# A nanobody against a Maricaulis RelE/ParE family toxin

The target is a type II toxin-antitoxin system RelE/ParE family toxin from Maricaulis.

Target sequence: MSRPLVQQKAADADLLAAVDYYVLEAGEPVALRFVEAFGAACNHIAEWPETGSSRFGADLGLPGLRHWRIEGFPYAVFYIAHADQIDIWRVLHLGSDIPAWMIDP

Starting nanobody, numbered sequentially along the chain: QVQLQESGGGLVQAGGSLRLSCAASGTISNILIMGWYRQAPGKEREFVATILRGGSTNYADSVKGRFTISRDNAKNTVYLQMNSLKPEDTAVYYCAVRPISRLWEDYWGQGTQVTVSS

Backbone model:
């Protein structure tokens, strides 16, 4: 039933940076909880892609852009759901300049 | 496109030891989590141990103190040293990994049989 998730290389980089941050600042157990929460967010997106917020899509000229928050962490998964797959574009800190990060790789 | 190959299973007497290995190949970058799971006949697959890229480990209570997980990041290989084996440890052991590009779902090996006789 669920469309496959396809993770973009920019999201790989986002995740590496976030994981490295939590390993350094809070330890590997917290980094693992972040990974688990990210995975749960991805599974939610795969099942219920229409539930993500579309707040930034208009501002960026990216129709269909949605995001879903990673529970327990100030990060969100940014994605676009297509008919046959769901593209995970970025994983960004919600306190950051989201428009700037989406444009500048 | 990750393939996993377990090895090192076999038949061993209670109290004995075995060392399992699992090598990951294919399109691999930054395997964050590697782990071992097991499934005995008629039971659900259960967690045994995991190890993160940085070496942090987690163990099921039933194996703690007897099993040691380790990894070689250069070879993309994870190991399970199993000591003081009991008949209850009899199961098919599965390797699982999560690369950074796919953290929502494990890649799984085909499994290796461990049989502990009393």
């Amino acid at each position: 039933m669920s469309r496959p998730l396809v993770q973009q290389k920019a999201a790989d980089a986002d995740l590496l940076a976030a994981v490295d941050y939590y390993v350094l600042e809070a330890g590997e157990p917290v980094a693992l909880r972040f990974v688990e929460a990210f995975g749960a967010a991805c599974n939610h997106i795969a099942e219920w892609p229409e539930t993500g917020s579309s707040r930034f899509g208009a501002d960026l000229g990216l129709p269909g852009l949605r995001h879903w928050r990673i529970e327990g962490f100030p990060y969100a998964v940014f994605y676009i759901a297509h008919a046959d797959q769901i593209d995970i574009w970025r994983v960004l800190h919600l306190g950051s300049d989201i428009p700037a990060w989406m444009i500048d790789p | 496109q990750v393939q996993l190959q377990e090895s090192g299973g076999g038949l061993v007497q209670a109290g004995g030891s075995l060392r399992l290995s699992c090598a990951a190949s294919g399109t691999i970058s930054n395997i964050l989590i590697m782990g071992w799971y097991r499934q005995a006949p008629g039971k659900e697959r259960e967690f045994v141990a995991t190890i993160l890229r940085g070496g942090s480990t987690n163990y099921a209570d039933s194996v703690k103190g007897r099993f040691t997980i380790s990894r070689d990041n250069a070879k993309n290989t994870v190991y399970l040293q199993m000591n003081s084996l009991k008949p209850e440890d009899t199961a098919v052991y599965y390797c699982a990994v999560r690369p950074i590009s796919r953290l929502w779902e494990d890649y799984w090996g085909q499994g290796t049989q461990v049989t502990v006789s009393s």

All structures and effects described here are computed predictions, and none has been measured in an experiment.

## The CDR loops along the target's helices

The first candidate, I33L/I100L, is predicted to leave affinity about unchanged. In CDR1, L33 meets target L32 as isoleucine did. In CDR3, L100 keeps the backbone hydrogen bond to target Q7 and contact with D12 and L16, but lets go of L15. Binder R53 also loses its salt bridge to target D20. The starting design remains the reference, the best design so far, against which each candidate is built and judged.

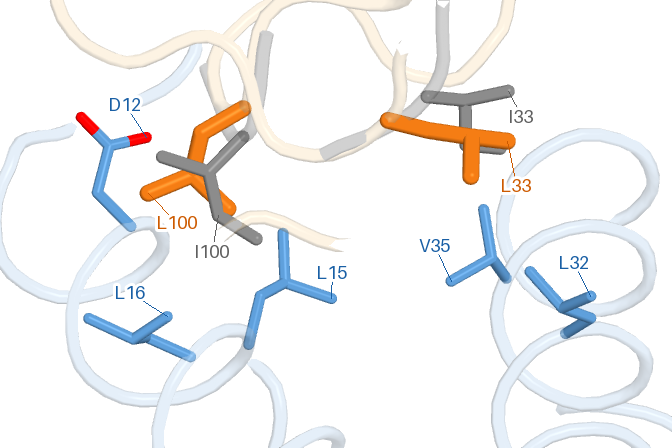
I33L and I100L near target D12, L15, L16, L32 and V35, with old side chains gray, new ones orange and target residues blue. Throughout, dashed lines are the polar contacts of just the one model drawn; the text goes by what most predictions agree on, which may be fewer bonds.

L52S/R53I/G54S, all in CDR2, brings a large predicted loss. In the reference, binder L52 rests against target E28 and L32, R53 pairs with target D20, and G54 has no steady partner. The candidate cannot be placed reliably on the target. Removing a hydrophobic contact and a charge pair together is a plausible cause.

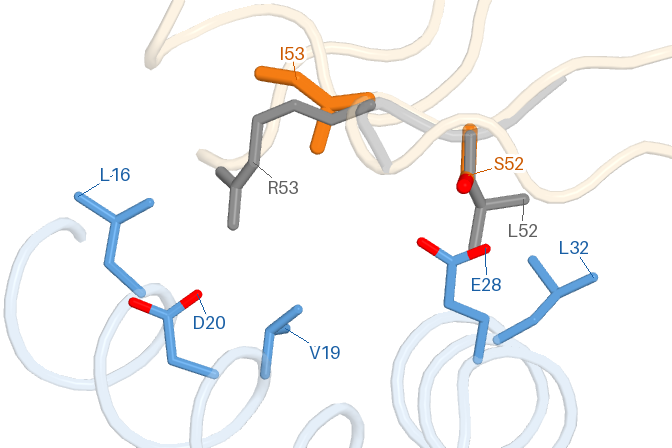
L52S and R53I laid onto the earlier design's pose, near target L16, V19, D20, E28 and L32.

G54R/S101M/L103V is expected to reduce affinity sharply. Again no dependable binding mode emerges. Binder S101 only grazes target Q7 and D12, whereas L103 covers the hydrophobic patch of target L15, V35 and F38. The shorter valine may fall short of that patch, though the other swaps could also contribute.

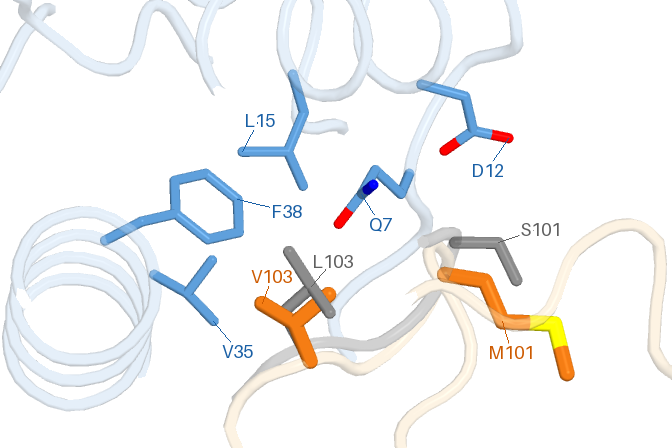
L103V and S101M near target Q7, D12, L15, V35 and F38.

I33T/S101N/L103P also gives a large predicted loss. Binder N101 gains a hydrogen bond to target D12, but T33 leaves target L32, and P103 holds V35 and F38 without reaching L15. Binder L32 slips off target V19, and I100 loses target Q7 and D12. One new polar bond apparently cannot offset so much lost packing.

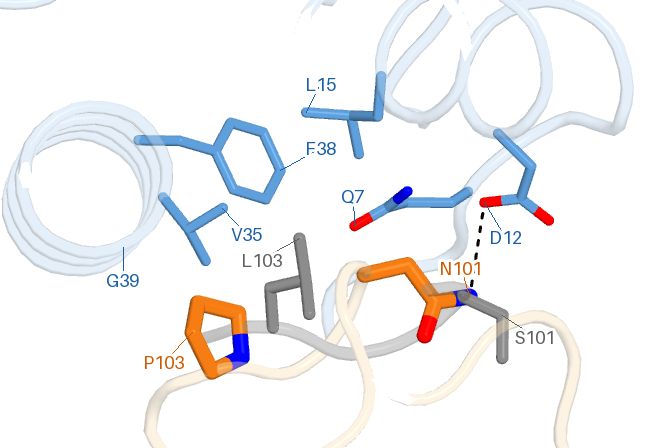
L103P and S101N near target Q7, D12, L15, V35, F38 and G39.

N30R/G54K has essentially no predicted effect on affinity. Binder K54 forms a salt bridge with target D20, which glycine cannot do, while R30 only brushes the target L16 that asparagine lay against. These changes may cancel, or an exposed charge pair may add little. Neither swap is kept.

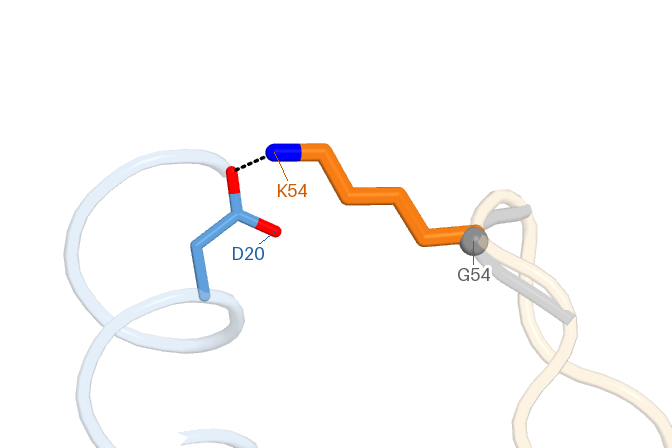
G54K beside target D20, with the old binder laid onto the new pose.

For G54N/I100Y/S101K, the prediction is a large loss. The model finds no convincing placement, so the new contacts are unknown. Binder I100 sits among target D12, L15 and L16, and a bulky tyrosine might disturb both that fit and the backbone bond to target Q7.

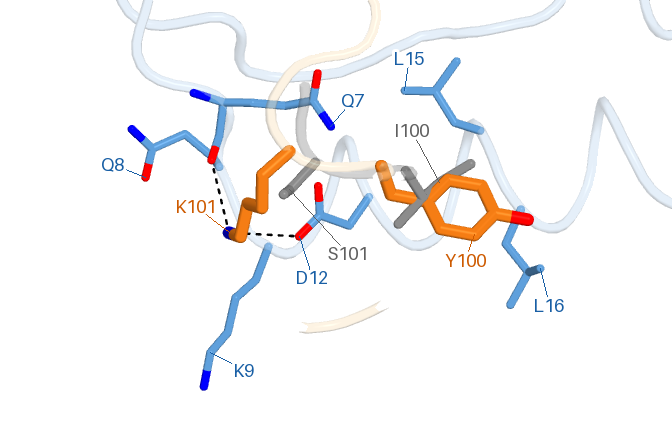
I100Y and S101K near target Q7, Q8, K9, D12, L15 and L16.

I33L/R98K/I100L is expected to enhance affinity. The leucines behave as in the first candidate, and the bridge from binder R53 to target D20 again disappears. Since that pair of swaps was neutral, the gain points to R98K, at least alongside them. Arginine had no steady contact, while lysine lies against target V35, presumably through its aliphatic stem. This candidate becomes the reference.

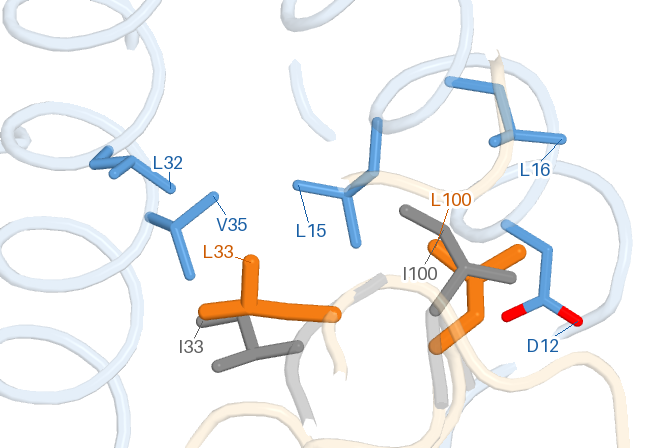
I100L and I33L near target D12, L15, L16, L32 and V35.

## The surface around target V19, D20 and V23

R53L/G54N/P99L yields a predicted gain. None of the outgoing residues has a steady target contact in the reference. Binder N54 now hydrogen-bonds to target D20, L53 lightly touches target L16, and L99 stays out of contact. The new bond may help, but the three swaps cannot be separated. All are carried into the new reference.

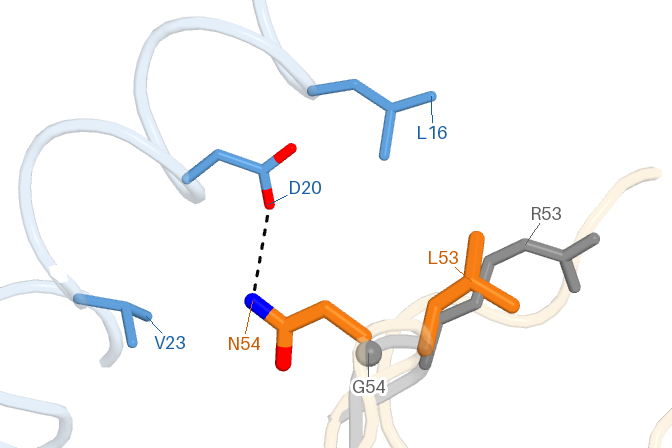
G54N and R53L near target L16, D20 and V23.

L32F/S56L is expected to reduce affinity greatly. Binder F32 adds target V35 to the existing V19 contact, and L56 settles on target V23, which serine only skimmed. However, binder L33 loses target L32, and binder L52 loses target V19 and E28. The larger side chains seem to displace their neighbours.

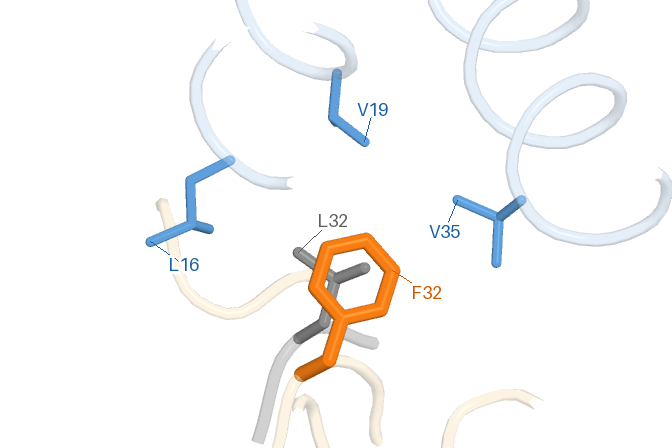
Binder L32F near target L16, V19 and V35.

L33Y/N54T/W104H produces a large predicted loss. No reliable complex is modelled. The swaps alter the leucine facing target L32, the asparagine bonded to target D20, and the CDR3 tryptophan spanning target L5, Q7, G39 and C42. Histidine is smaller and more polar, so it probably covers that last site poorly, but its share of the loss is unknown.

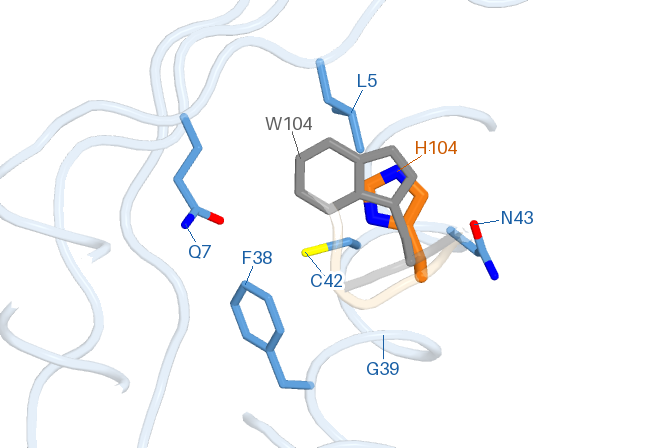
W104H laid onto the earlier design's pose, near target L5, Q7, F38, G39, C42 and N43.

M34T/S56T is expected to reduce affinity. Binder T56 sits more firmly against target V23 and E28 than serine, and L53 closes on target L16. In exchange, binder L52 loses target V19 and L100 loses target L16. Position 34 has no steady target contact with either residue, so any effect there is likely indirect.

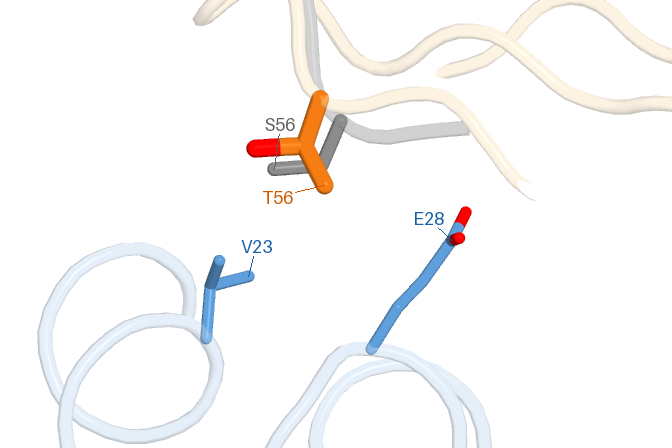
S56T beside target V23 and E28.

With L53F/S101F/L103I, a large loss is predicted. The candidate has no trustworthy docked structure. Aromatic rings replace two binder residues at the fringe of the contact, and a β-branched isoleucine replaces the leucine over target L15, V35 and F38. Crowding or a poorer shape match could be responsible.

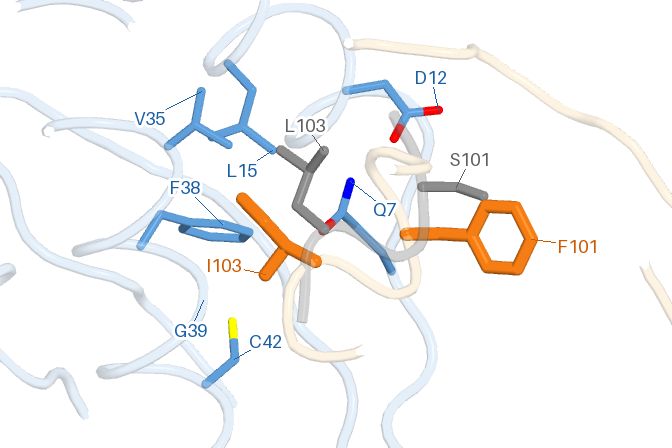
L103I and S101F laid onto the earlier design's pose, near target Q7, D12, L15, V35, F38, G39 and C42.

## The E28–P29 edge and the L5–C42 site

T50N/N58L, in CDR2, is expected to enhance affinity. Binder position 50 remains only loosely in touch with target E28 and L32. At 58, asparagine's contact and backbone hydrogen bond with target E28 give way to leucine lying against target P29. Binder S56 now hydrogen-bonds to target E28 and meets V23. The gain may come from covering the nonpolar proline ring while E28 still has a polar partner. Both swaps enter the reference.

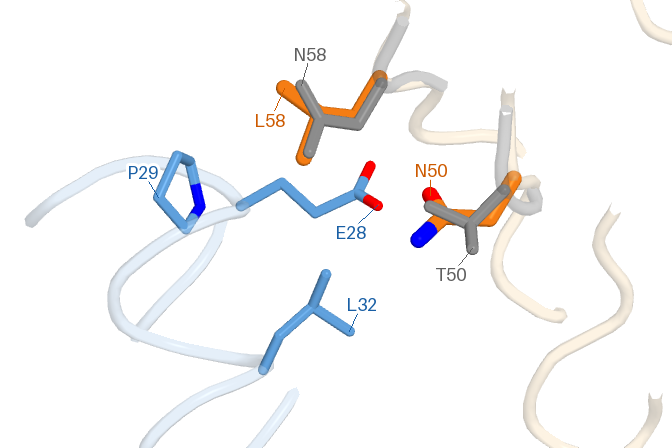
N58L and T50N near target E28, P29 and L32.

L58V/W104F results in a large predicted loss. Binder V58 touches target E28 and L32 instead of P29. F104 keeps target L5 and C42 and adds F38, but gives up Q7, G39 and I88, suggesting that the smaller ring cannot span the site. Binder L52 loses target V19 and E28, and N54 loses its bond to target D20. New contacts from binder S56 to target E28 and from the L103 backbone to target Q7 do not appear to compensate.

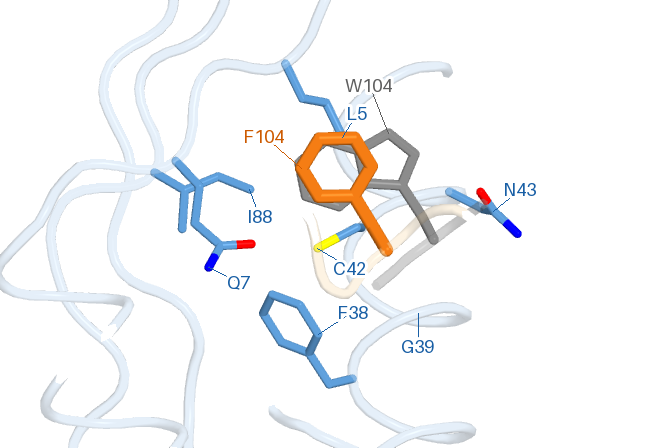
W104F near target L5, Q7, F38, G39, C42, N43 and I88.

N50T/L58S/D106G is a predicted loss. Binder T50 and the S58 backbone both hydrogen-bond to target E28, and L52 gains target L32. But position 58 leaves target P29, S56 touches E28 without its hydrogen bond, and binder K98 loses both target V35 and a salt bridge to target E36. Binder position 106 has no steady target contact, though glycine there might loosen CDR3.

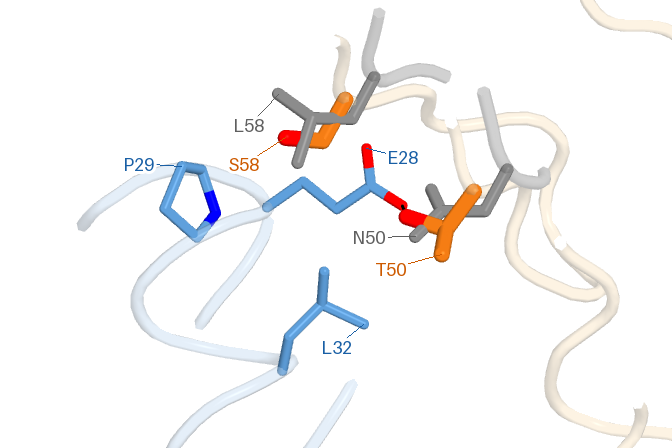
L58S and N50T near target E28, P29 and L32.

N54L/T57S leaves predicted affinity about where it was. Binder L54 trades the hydrogen bond to target D20 for simple contact, suggesting that the bond is dispensable. S57 keeps threonine's hydrogen bond to target E28, as befits an interaction made through the backbone. The reference stays unchanged.

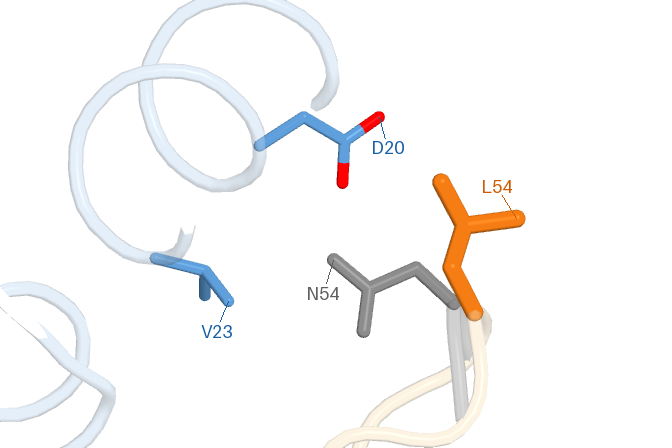
N54L near target D20 and V23.

L32F/N50L/S56K is expected to reduce affinity steeply. Binder F32 again reaches target V19 and V35, L50 meets target L32, and K56 lies against target V23 and E28 without serine's hydrogen bond. Binder L33 loses target L32, L52 loses target V19, and T57 loses its backbone bond to target E28. The first two losses also accompanied the earlier L32F candidate, which casts suspicion on the ring, although both candidates enlarge position 56 too.

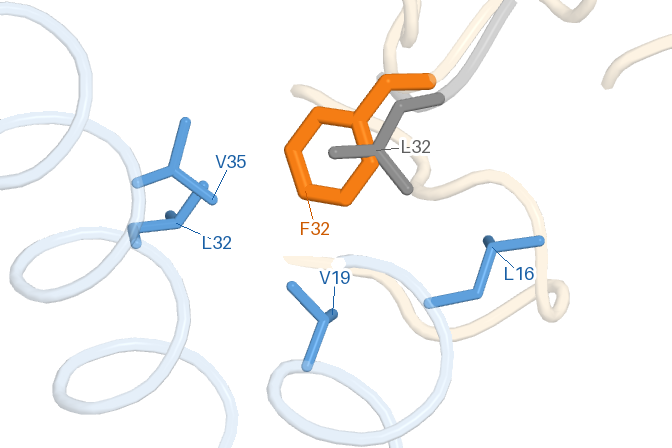
Binder L32F near target L16, V19, L32 and V35.

## What the target wants from a binder

The best design carries I33L/T50N/R53L/G54N/N58L/R98K/P99L/I100L. It has a confidently modelled interface and a large predicted gain in affinity over the start.

Final sequence: QVQLQESGGGLVQAGGSLRLSCAASGTISNILLMGWYRQAPGKEREFVANILLNGSTLYADSVKGRFTISRDNAKNTVYLQMNSLKPEDTAVYYCAVKLLSRLWEDYWGQGTQVTVSS

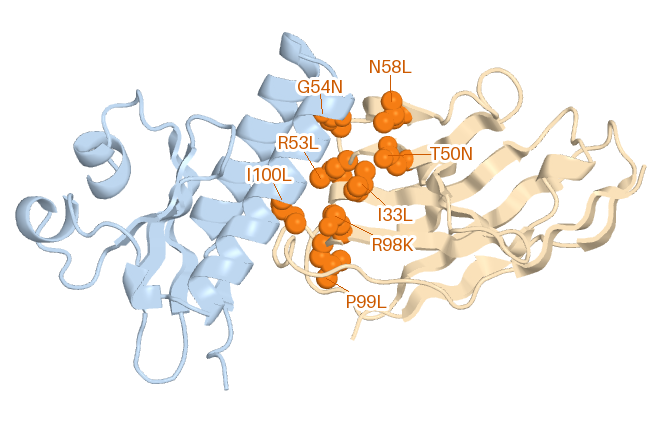
The whole final complex, with the target pale blue, the binder pale orange and side chains that differ from the start as orange spheres.

The predictions favor a largely hydrophobic interface with closely fitted side chains. In CDR3, they favor W104 across target L5, Q7, G39, C42 and I88, and L103 over target L15, V35 and F38. Binder position 100 accepts leucine or isoleucine, with its backbone bonded to target Q7. Lysine at 98, which meets target V35 and pairs with E36, is the best-supported individual swap.

In CDR1, the predictions favor leucine at 32 against target V19, and leucine or isoleucine at 33 against target L32. In CDR2, they favor L52 against target V19 and E28, L58 on target P29, and a small S56 that joins the backbone of residue 57 in bonding to target E28. Binder position 54, facing target D20, appears tolerant, and a salt bridge to D20 seems unnecessary.

The changes to avoid are replacing binder L52, L103 or W104, putting aromatic rings at 32, 33 or 100, and enlarging 56. Each was tried only alongside other swaps, so these cautions are inferences. Across the candidates, a new contact tends to bring no predicted benefit when neighbouring residues lose their hold on the target's hydrophobic surface.